Designing a minibinder against TusC

The target is the sulfurtransferase complex subunit TusC from Cellvibrionaceae.

Target sequence: MRRQLLFINRHSPYGESVARDALDAVMTAAAYDQHISLLFLDDGVFQLLVGQAPGSIAQKSLGASLPALPLYEVEDIYVHLGSLQARGLSPEDLILESVTLLDDAAVQALRARQDHILSF

Starting binder: MIIVKLKRKGRSITYISNEPPEGKTAEEILENALKEIGLGEIEDLEYEIVKKEEDLFIIEAEFLN

Folding the sequences together gives this model.
């Protein structure tokens, strides 16, 4: 049976390996035919910015890998609107060509539909 | 549930709110979505109601530039 898994990315890509670890976990779960939803909230929204600061190979690899996720059948990718607002970010600043924004209630509904939630 | 799909400059932004749509007009929904997202004005877009039901309202819009 396919399980519904939600991966929550909460951390900035800068100075930390947590963002890469989260992506690796997502790709592993996708390889085992689980239904994957990915949510960016809090400082995790910085992982999606165009022109992320250079100086880390991990950060360069992250910027290339995130837009490619739909090619690996990870297509349910969401961004918390409140997190963008709190940081003064526009959805048009993100590296994704198609952005799906959730308000607070939609985030809670998304969480409620999942069999497992993994927060990074 | 309210779903607003906005197209601008070849990119798309989908706003999903779990608010009940009952009693709201398309213009009210669009104005709120634009305010929440921080994009444009309703006068700058054309829109189409894709679905309007008691518990689901879907609007597609495109900015005129």
């Amino acid at each position: 049976m396919r399980r519904q898994l939600l991966f929550i990315n909460r951390h900035s890509p800068y100075g930390e390996s947590v963002a890469r670890d989260a992506l690796d976990a997502v790709m592993t779960a996708a390889a085992y035919d689980q239904h994957i939803s990915l949510l960016f909230l809090d400082d995790g929204v910085f992982q999606l910015l165009v022109g992320q600061a250079p100086g880390s190979i991990a950060q360069k690899s992250l910027g290339a890998s995130l837009p490619a996720l739909p090619l690996y059948e990870v297509e349910d990718i969401y961004v918390h609107l409140g997190s963008l607002q709190a940081r003064g970010l526009s959805p048009e600043d993100l590296i994704l060509e198609s952005v799906t924004l959730l308000d607070d209630a939609a985030v809670q509904a998304l969480r409620a539909r999942q069999d497992h939630i993994l927060s990074f | 549930m309210i779903i607003v799909k906005l197209k601008r400059k070849g990119r798309s932004i989908t706003y999903i709110s779990n608010e009940p749509p009952e009693g709201k007009t398309a213009e009210e929904i669009l104005e709120n979505a634009l305010k929440e997202i921080g994009l444009g004005e309703i006068e700058d877009l054309e829109y189409e109601i894709v679905k309007k039901e008691e518990d689901l309202f879907i609007i597609e819009a495109e900015f005129l530039n």

Every structure and effect described here comes from computer prediction, and none has been measured.

Step one is I16S. Carrying it, the binder is predicted to attach far less firmly. In the starting design, I16 sits on the binder's second strand, forms backbone hydrogen bonds with the target's L101 and D103, and rests against T100 and L102. With serine, the model finds no reliable placement for the binder. Serine could still make the backbone bonds, so the likely loss is the nonpolar side chain covering them. The starting design remains the current lead.

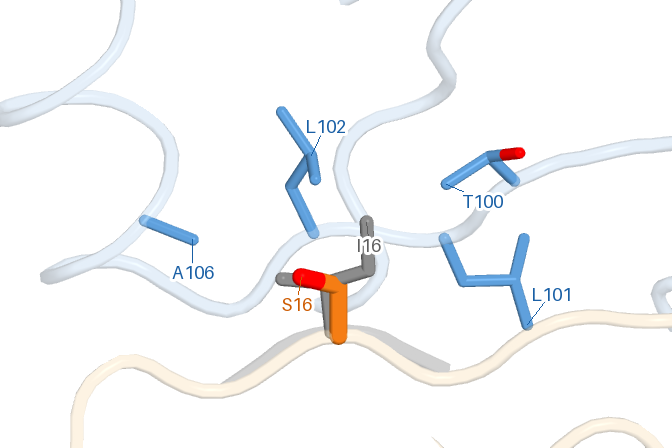
I16S beside target T100, L101, L102 and A106, with the old side chain gray, the new one orange and the target's residues blue. In every panel, a dashed line is a polar contact in that particular model; some don't hold up in repeat predictions, and the text doesn't count them.

Step two is T14I. In this variant, the modelled hold on the target is much weaker. The binder's T14 pairs its backbone with target V99 and L101 and leans on T100. Isoleucine keeps the branched shape but adds bulk and removes the hydroxyl. Either change might explain why no convincing complex emerges, and we keep threonine.

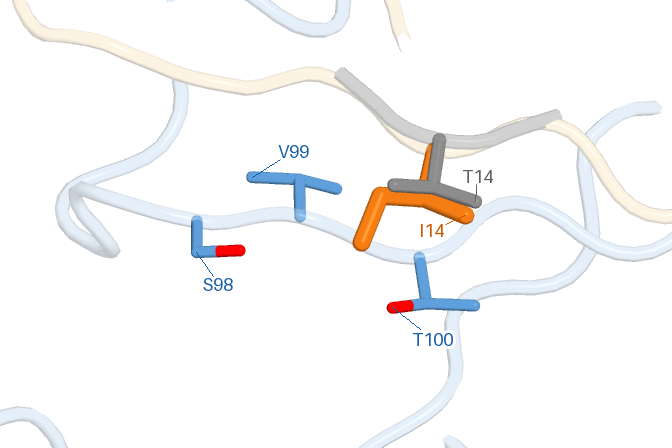
T14I with target S98, V99 and T100.

In step three, evaluating S12I suggests far poorer binding. The binder's S12 pairs with the backbone of target E97 and V99 and hydrogen bonds to S98. The variant has no dependable pose, perhaps because a branched, greasy side chain is ill suited to these polar neighbors. We set it aside.

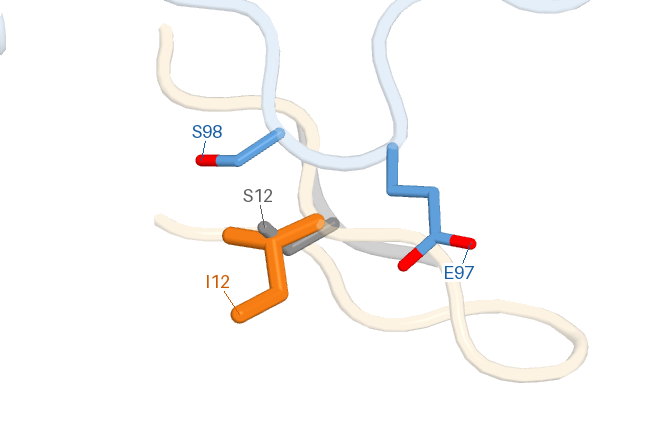
S12I near target E97 and S98.

Step four is K9R. If it is made, predicted binding is better. Neither lysine nor arginine at this binder loop position touches the target steadily, although elsewhere the binder's N18 gains a contact with target A106. The charge is unchanged, and the contacts offer no clear explanation. K9R becomes the current lead.

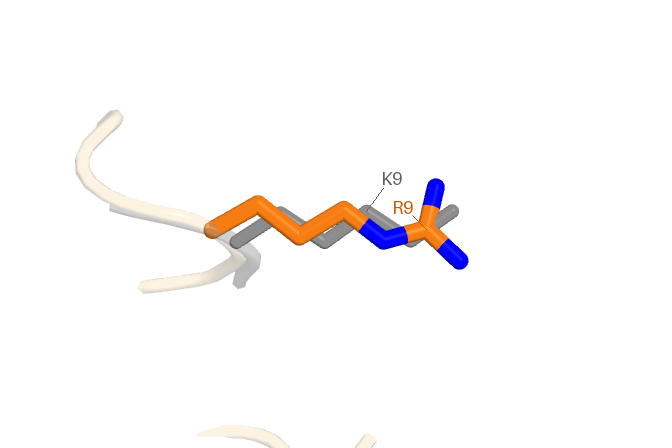
K9R, with no target residue close enough to be drawn.

Step five is I16L, which, per the model, probably lowers affinity. Leucine keeps the same backbone bonds and still lies against target T100 and L102. The difference may be shape: isoleucine branches at its beta carbon, right next to the backbone, which tends to favor a strand, while leucine branches farther out. I16 stays.

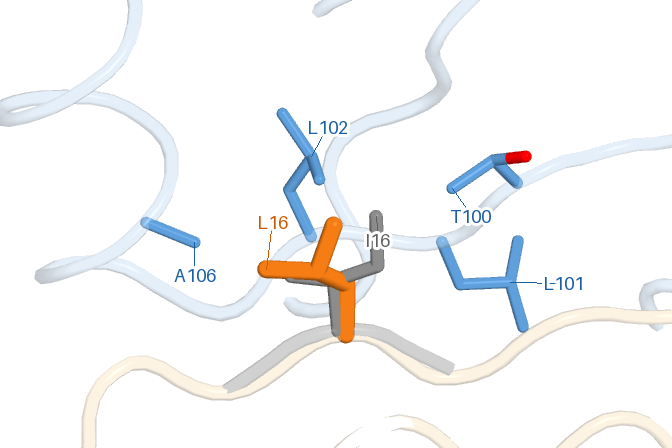
I16L among target T100, L101, L102 and A106.

Step six, R11N/I13F/I16N/L39N, is expected to weaken binding greatly. In the current lead, R11 hydrogen bonds to the backbone of target E92, L94 and L96, I13 nestles against P91 and L101, and L39 touches E92. The variant shortens the arginine, enlarges I13 and turns two nonpolar residues polar, and the model cannot place it with confidence. We cannot blame any one mutation, and we keep none.

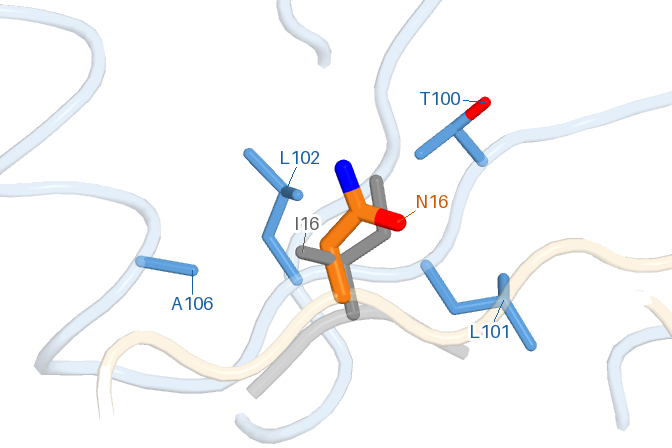
I16N, one of this step's mutations, with target T100, L101, L102 and A106.

Step seven is E36M. Carrying it, the binder should attach much less firmly, according to the prediction. E36, in the binder's helix, bonds to target Q85 through its backbone, which methionine could also do. Yet no trustworthy pose is found. The contacts do not account for this, and the current lead stands.

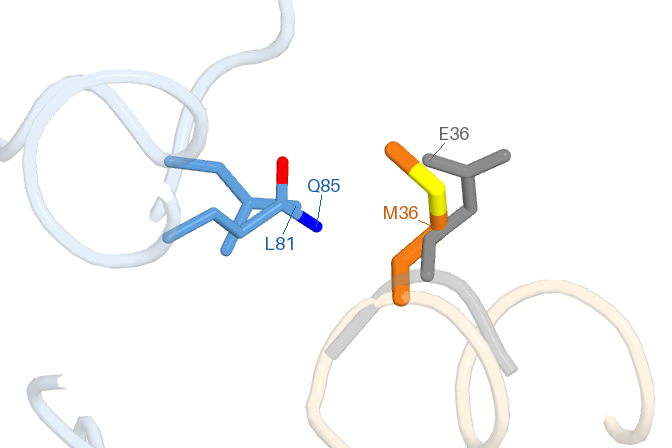
E36M, laid onto the earlier design's pose, near target L81 and Q85.

Step eight is R8V/I13S/I37V/L39M. In this variant, the computed hold is far weaker. Previously, the binder's R8 formed a salt bridge with target E92, L39 touched that same residue, and I13 and I37 covered P91 and L101. Now the binder sits differently: S13 only grazes target D21, and the other three make no steady contact. Removing a charge pair while shrinking the nonpolar cluster plausibly undoes the site, so we leave these behind.

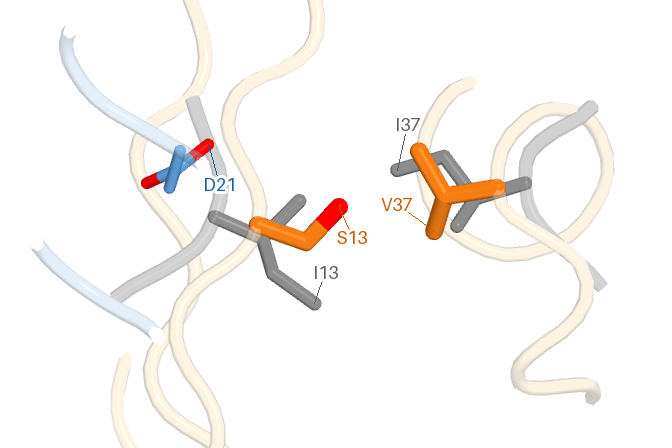
I13S and I37V with target D21, the old binder laid onto the new pose.

In step nine, assessing I37L points to much poorer binding. I37 reaches from the binder's helix to target P91 and L101. Leucine is just as large and nonpolar, but the complex no longer settles reliably. Shape may matter here, either against the target or within the binder's own core. We keep I37.

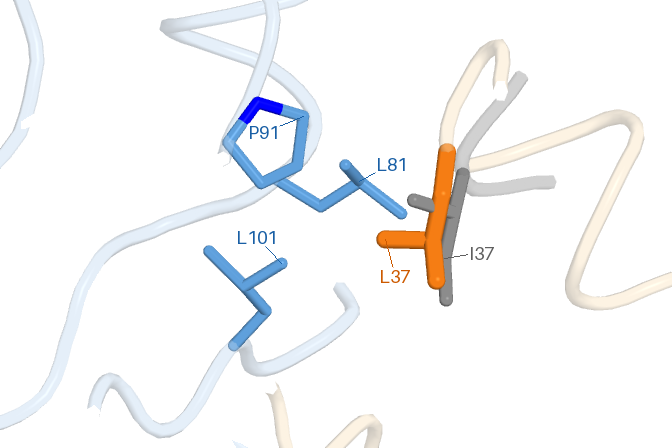
I37L beside target L81, P91 and L101.

Step ten returns to T14I, now alongside R9. If it is made, binding is again likely to be far poorer. This time we have a pose to inspect. I14 retains the backbone pairing and the contact with target T100, while the binder's S12 goes from hydrogen bonding with S98 to simply touching it. That small shift hardly explains so large a drop, and T14 stays.

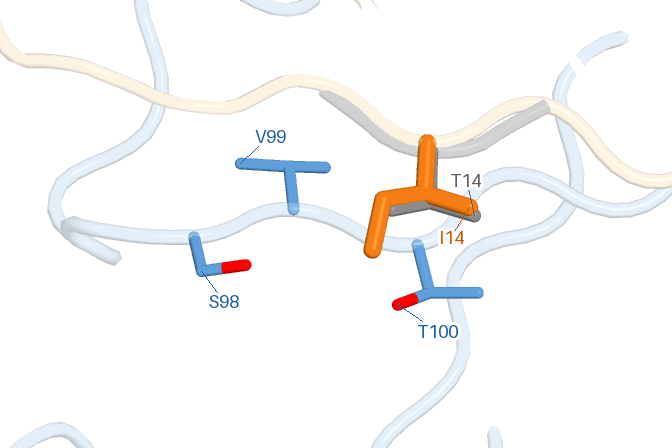
T14I in the K9R background, with target S98, V99 and T100.

Step eleven is T14W. Per the model, it probably lowers affinity sharply. A large ring replaces the threonine lying against target T100, and no credible pose remains. Together with isoleucine, this suggests that the position wants something small, polar or both. The current lead is unchanged.

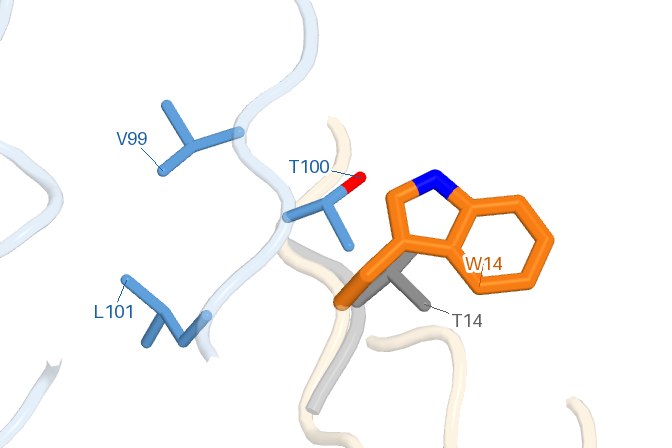
T14W, laid onto the earlier design's pose, with target V99, T100 and L101.

Step twelve, T14L/Y15W/S17Y/E36L, is expected to weaken binding severely. Besides altering T14 and E36, it enlarges the binder's Y15, which rests on target L81, and replaces S17, which hydrogen bonds to D103. The binder's placement becomes uncertain. Crowding along the paired strand is a reasonable guess, but the mutations cannot be separated, and none goes forward.

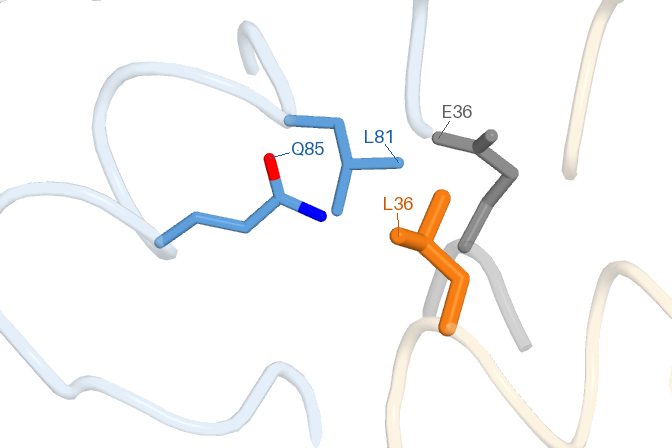
E36L from this variant, laid onto the earlier design's pose, near target L81 and Q85.

Step thirteen is S12F/I13N/S17V/E36L. Carrying these, the binder is predicted to attach far less firmly, with no well-defined pose. Along the strand, the pattern is reversed: the binder's serines beside target S98 and D103 become nonpolar, while the isoleucine over P91 and L101 becomes polar. That mismatch may be responsible, though E36L could contribute too. We discard the set.

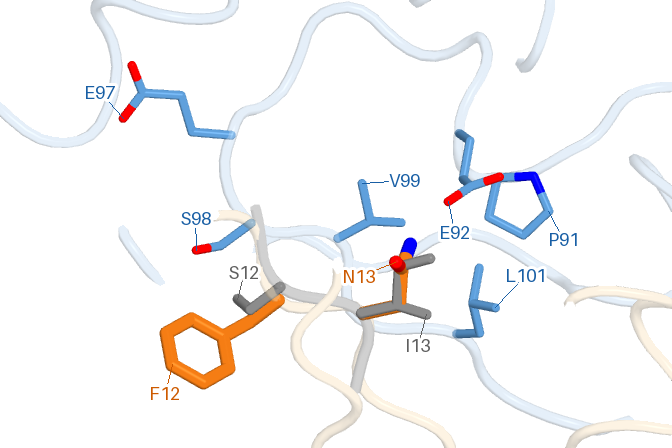
S12F and I13N, laid onto the earlier design's pose, with target P91, E92, E97, S98, V99 and L101.

Step fourteen is N18A. In this variant, the modelled hold is stronger. The residue sits in the binder loop just past the paired strand, and it touches target A105 and A106 both before and after. A methyl group probably suits these helical alanines better than a polar amide does. N18A joins K9R in the current lead.

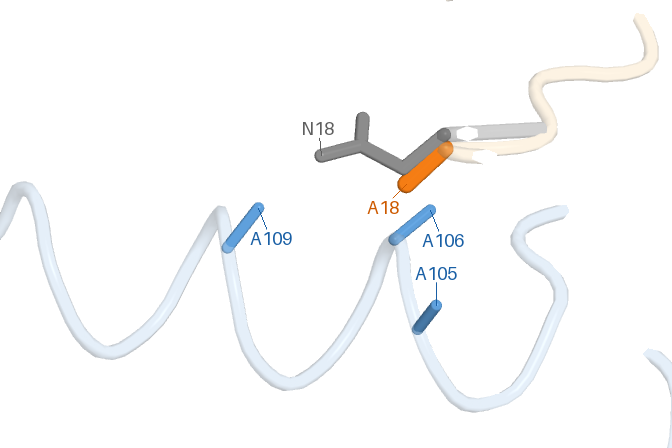
N18A facing target A105, A106 and A109.

In step fifteen, evaluating R8K suggests essentially unchanged binding. Lysine on the binder's first strand preserves the salt bridge with target E92, so either positive side chain appears to serve. The current lead keeps arginine.

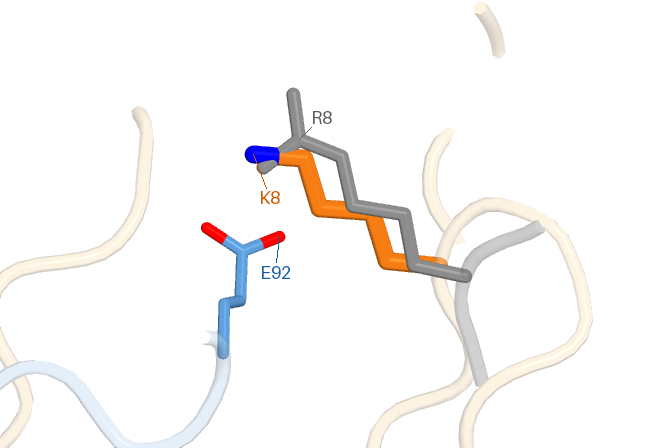
R8K with target E92.

Step sixteen is I16V. If it is made, binding is likely to be comparable. Valine gives up the contact with target T100 but retains L102 and both backbone partners. Recall that leucine kept every contact and fared worse, and serine far worse. A nonpolar, beta-branched residue fits all three results. With no gain, I16 stays.

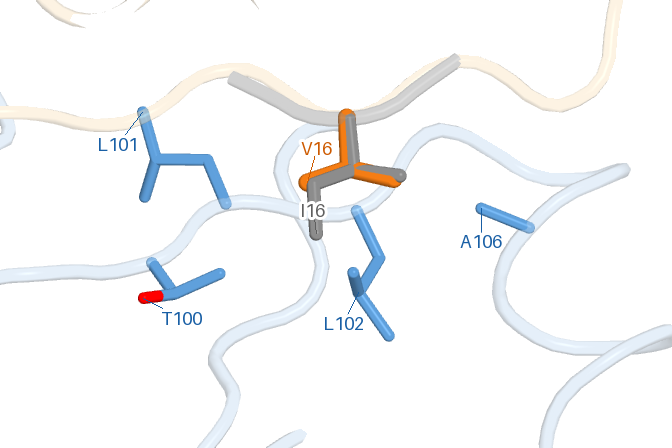
I16V beside target T100, L101, L102 and A106.

Step seventeen is R8K/S12N/E36R/Y47W, which, per the model, probably boosts affinity. The binder's K8 keeps the salt bridge and also lies against target E92. N12 maintains the strand pairing and touches S98, R36 keeps the backbone bond to Q85, and position 47, on the third strand, still makes no steady contact. Elsewhere, the binder's R11 and L39 gain contacts with target P91, while I37 loses P91 and L101.

E36R adds positive charge against an acidic target, which may help, but no mutation can claim the credit, and R8K alone was neutral. All four enter the current lead.

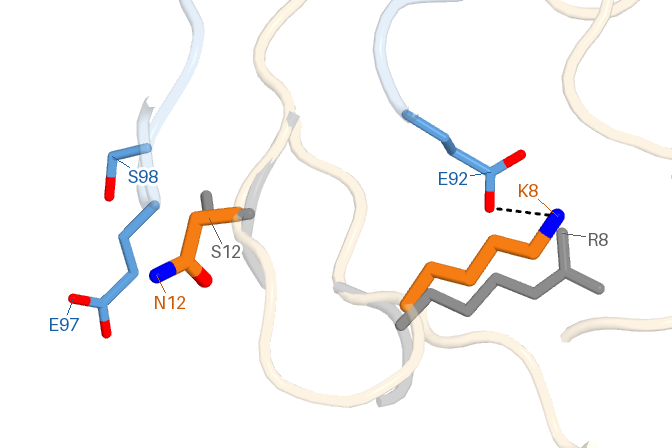
S12N and R8K with target E92, E97 and S98.

Step eighteen, N12I/T14H/Y15E/L39N, is expected to weaken binding greatly. It makes binder position 12 greasy again, enlarges T14, puts a charge where Y15 covers target L81 and L101, and turns L39 polar beside P91 and E92. Any of these could explain the lack of a reliable pose, and we keep none.

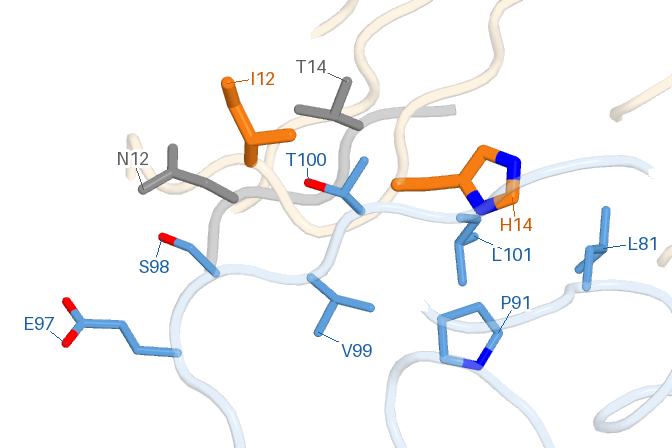
T14H and N12I, laid onto the earlier design's pose, with target L81, P91, E97, S98, V99, T100 and L101.

The best design is therefore the one from step seventeen, R8K/K9R/S12N/N18A/E36R/Y47W. It is predicted to bind far better than the start, with a confidently modelled interface in which R9 now also forms a salt bridge with target E92.

Final binder: MIIVKLKKRGRNITYISAEPPEGKTAEEILENALKRIGLGEIEDLEWEIVKKEEDLFIIEAEFLN

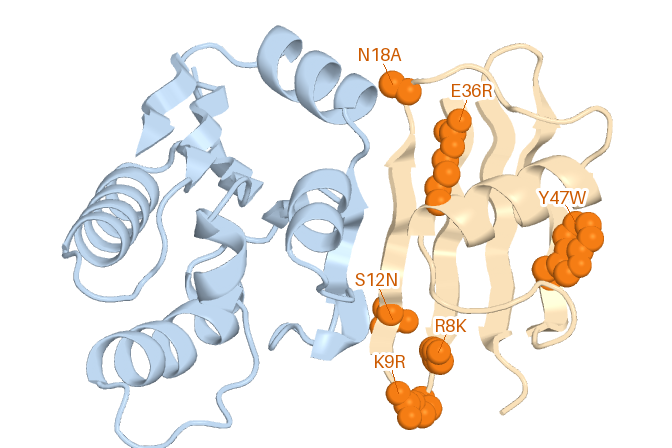
The whole final complex, with the target pale blue, the binder pale orange and side chains that differ from the start as orange spheres.

So what does this target want? The predictions favor a binder strand whose positions 12, 14 and 16 pair with the target's backbone from E97 to D103. They favor serine or asparagine at 12, threonine at 14, isoleucine or valine at 16, and alanine at 18 against target A105 and A106. The best design also covers target L81, P91 and L101 with I13, Y15 and L39, offers positive side chains at 8 and 9 to E92, and uses R11 and S17 for hydrogen bonds, although most of these were never changed alone.

The predictions argue against greasy residues at 12, larger ones at 14, serine or leucine at 16, methionine at 36 and leucine at 37. Backbone pairing appears to carry this interface, but only when the side chains along it have the right shape and polarity.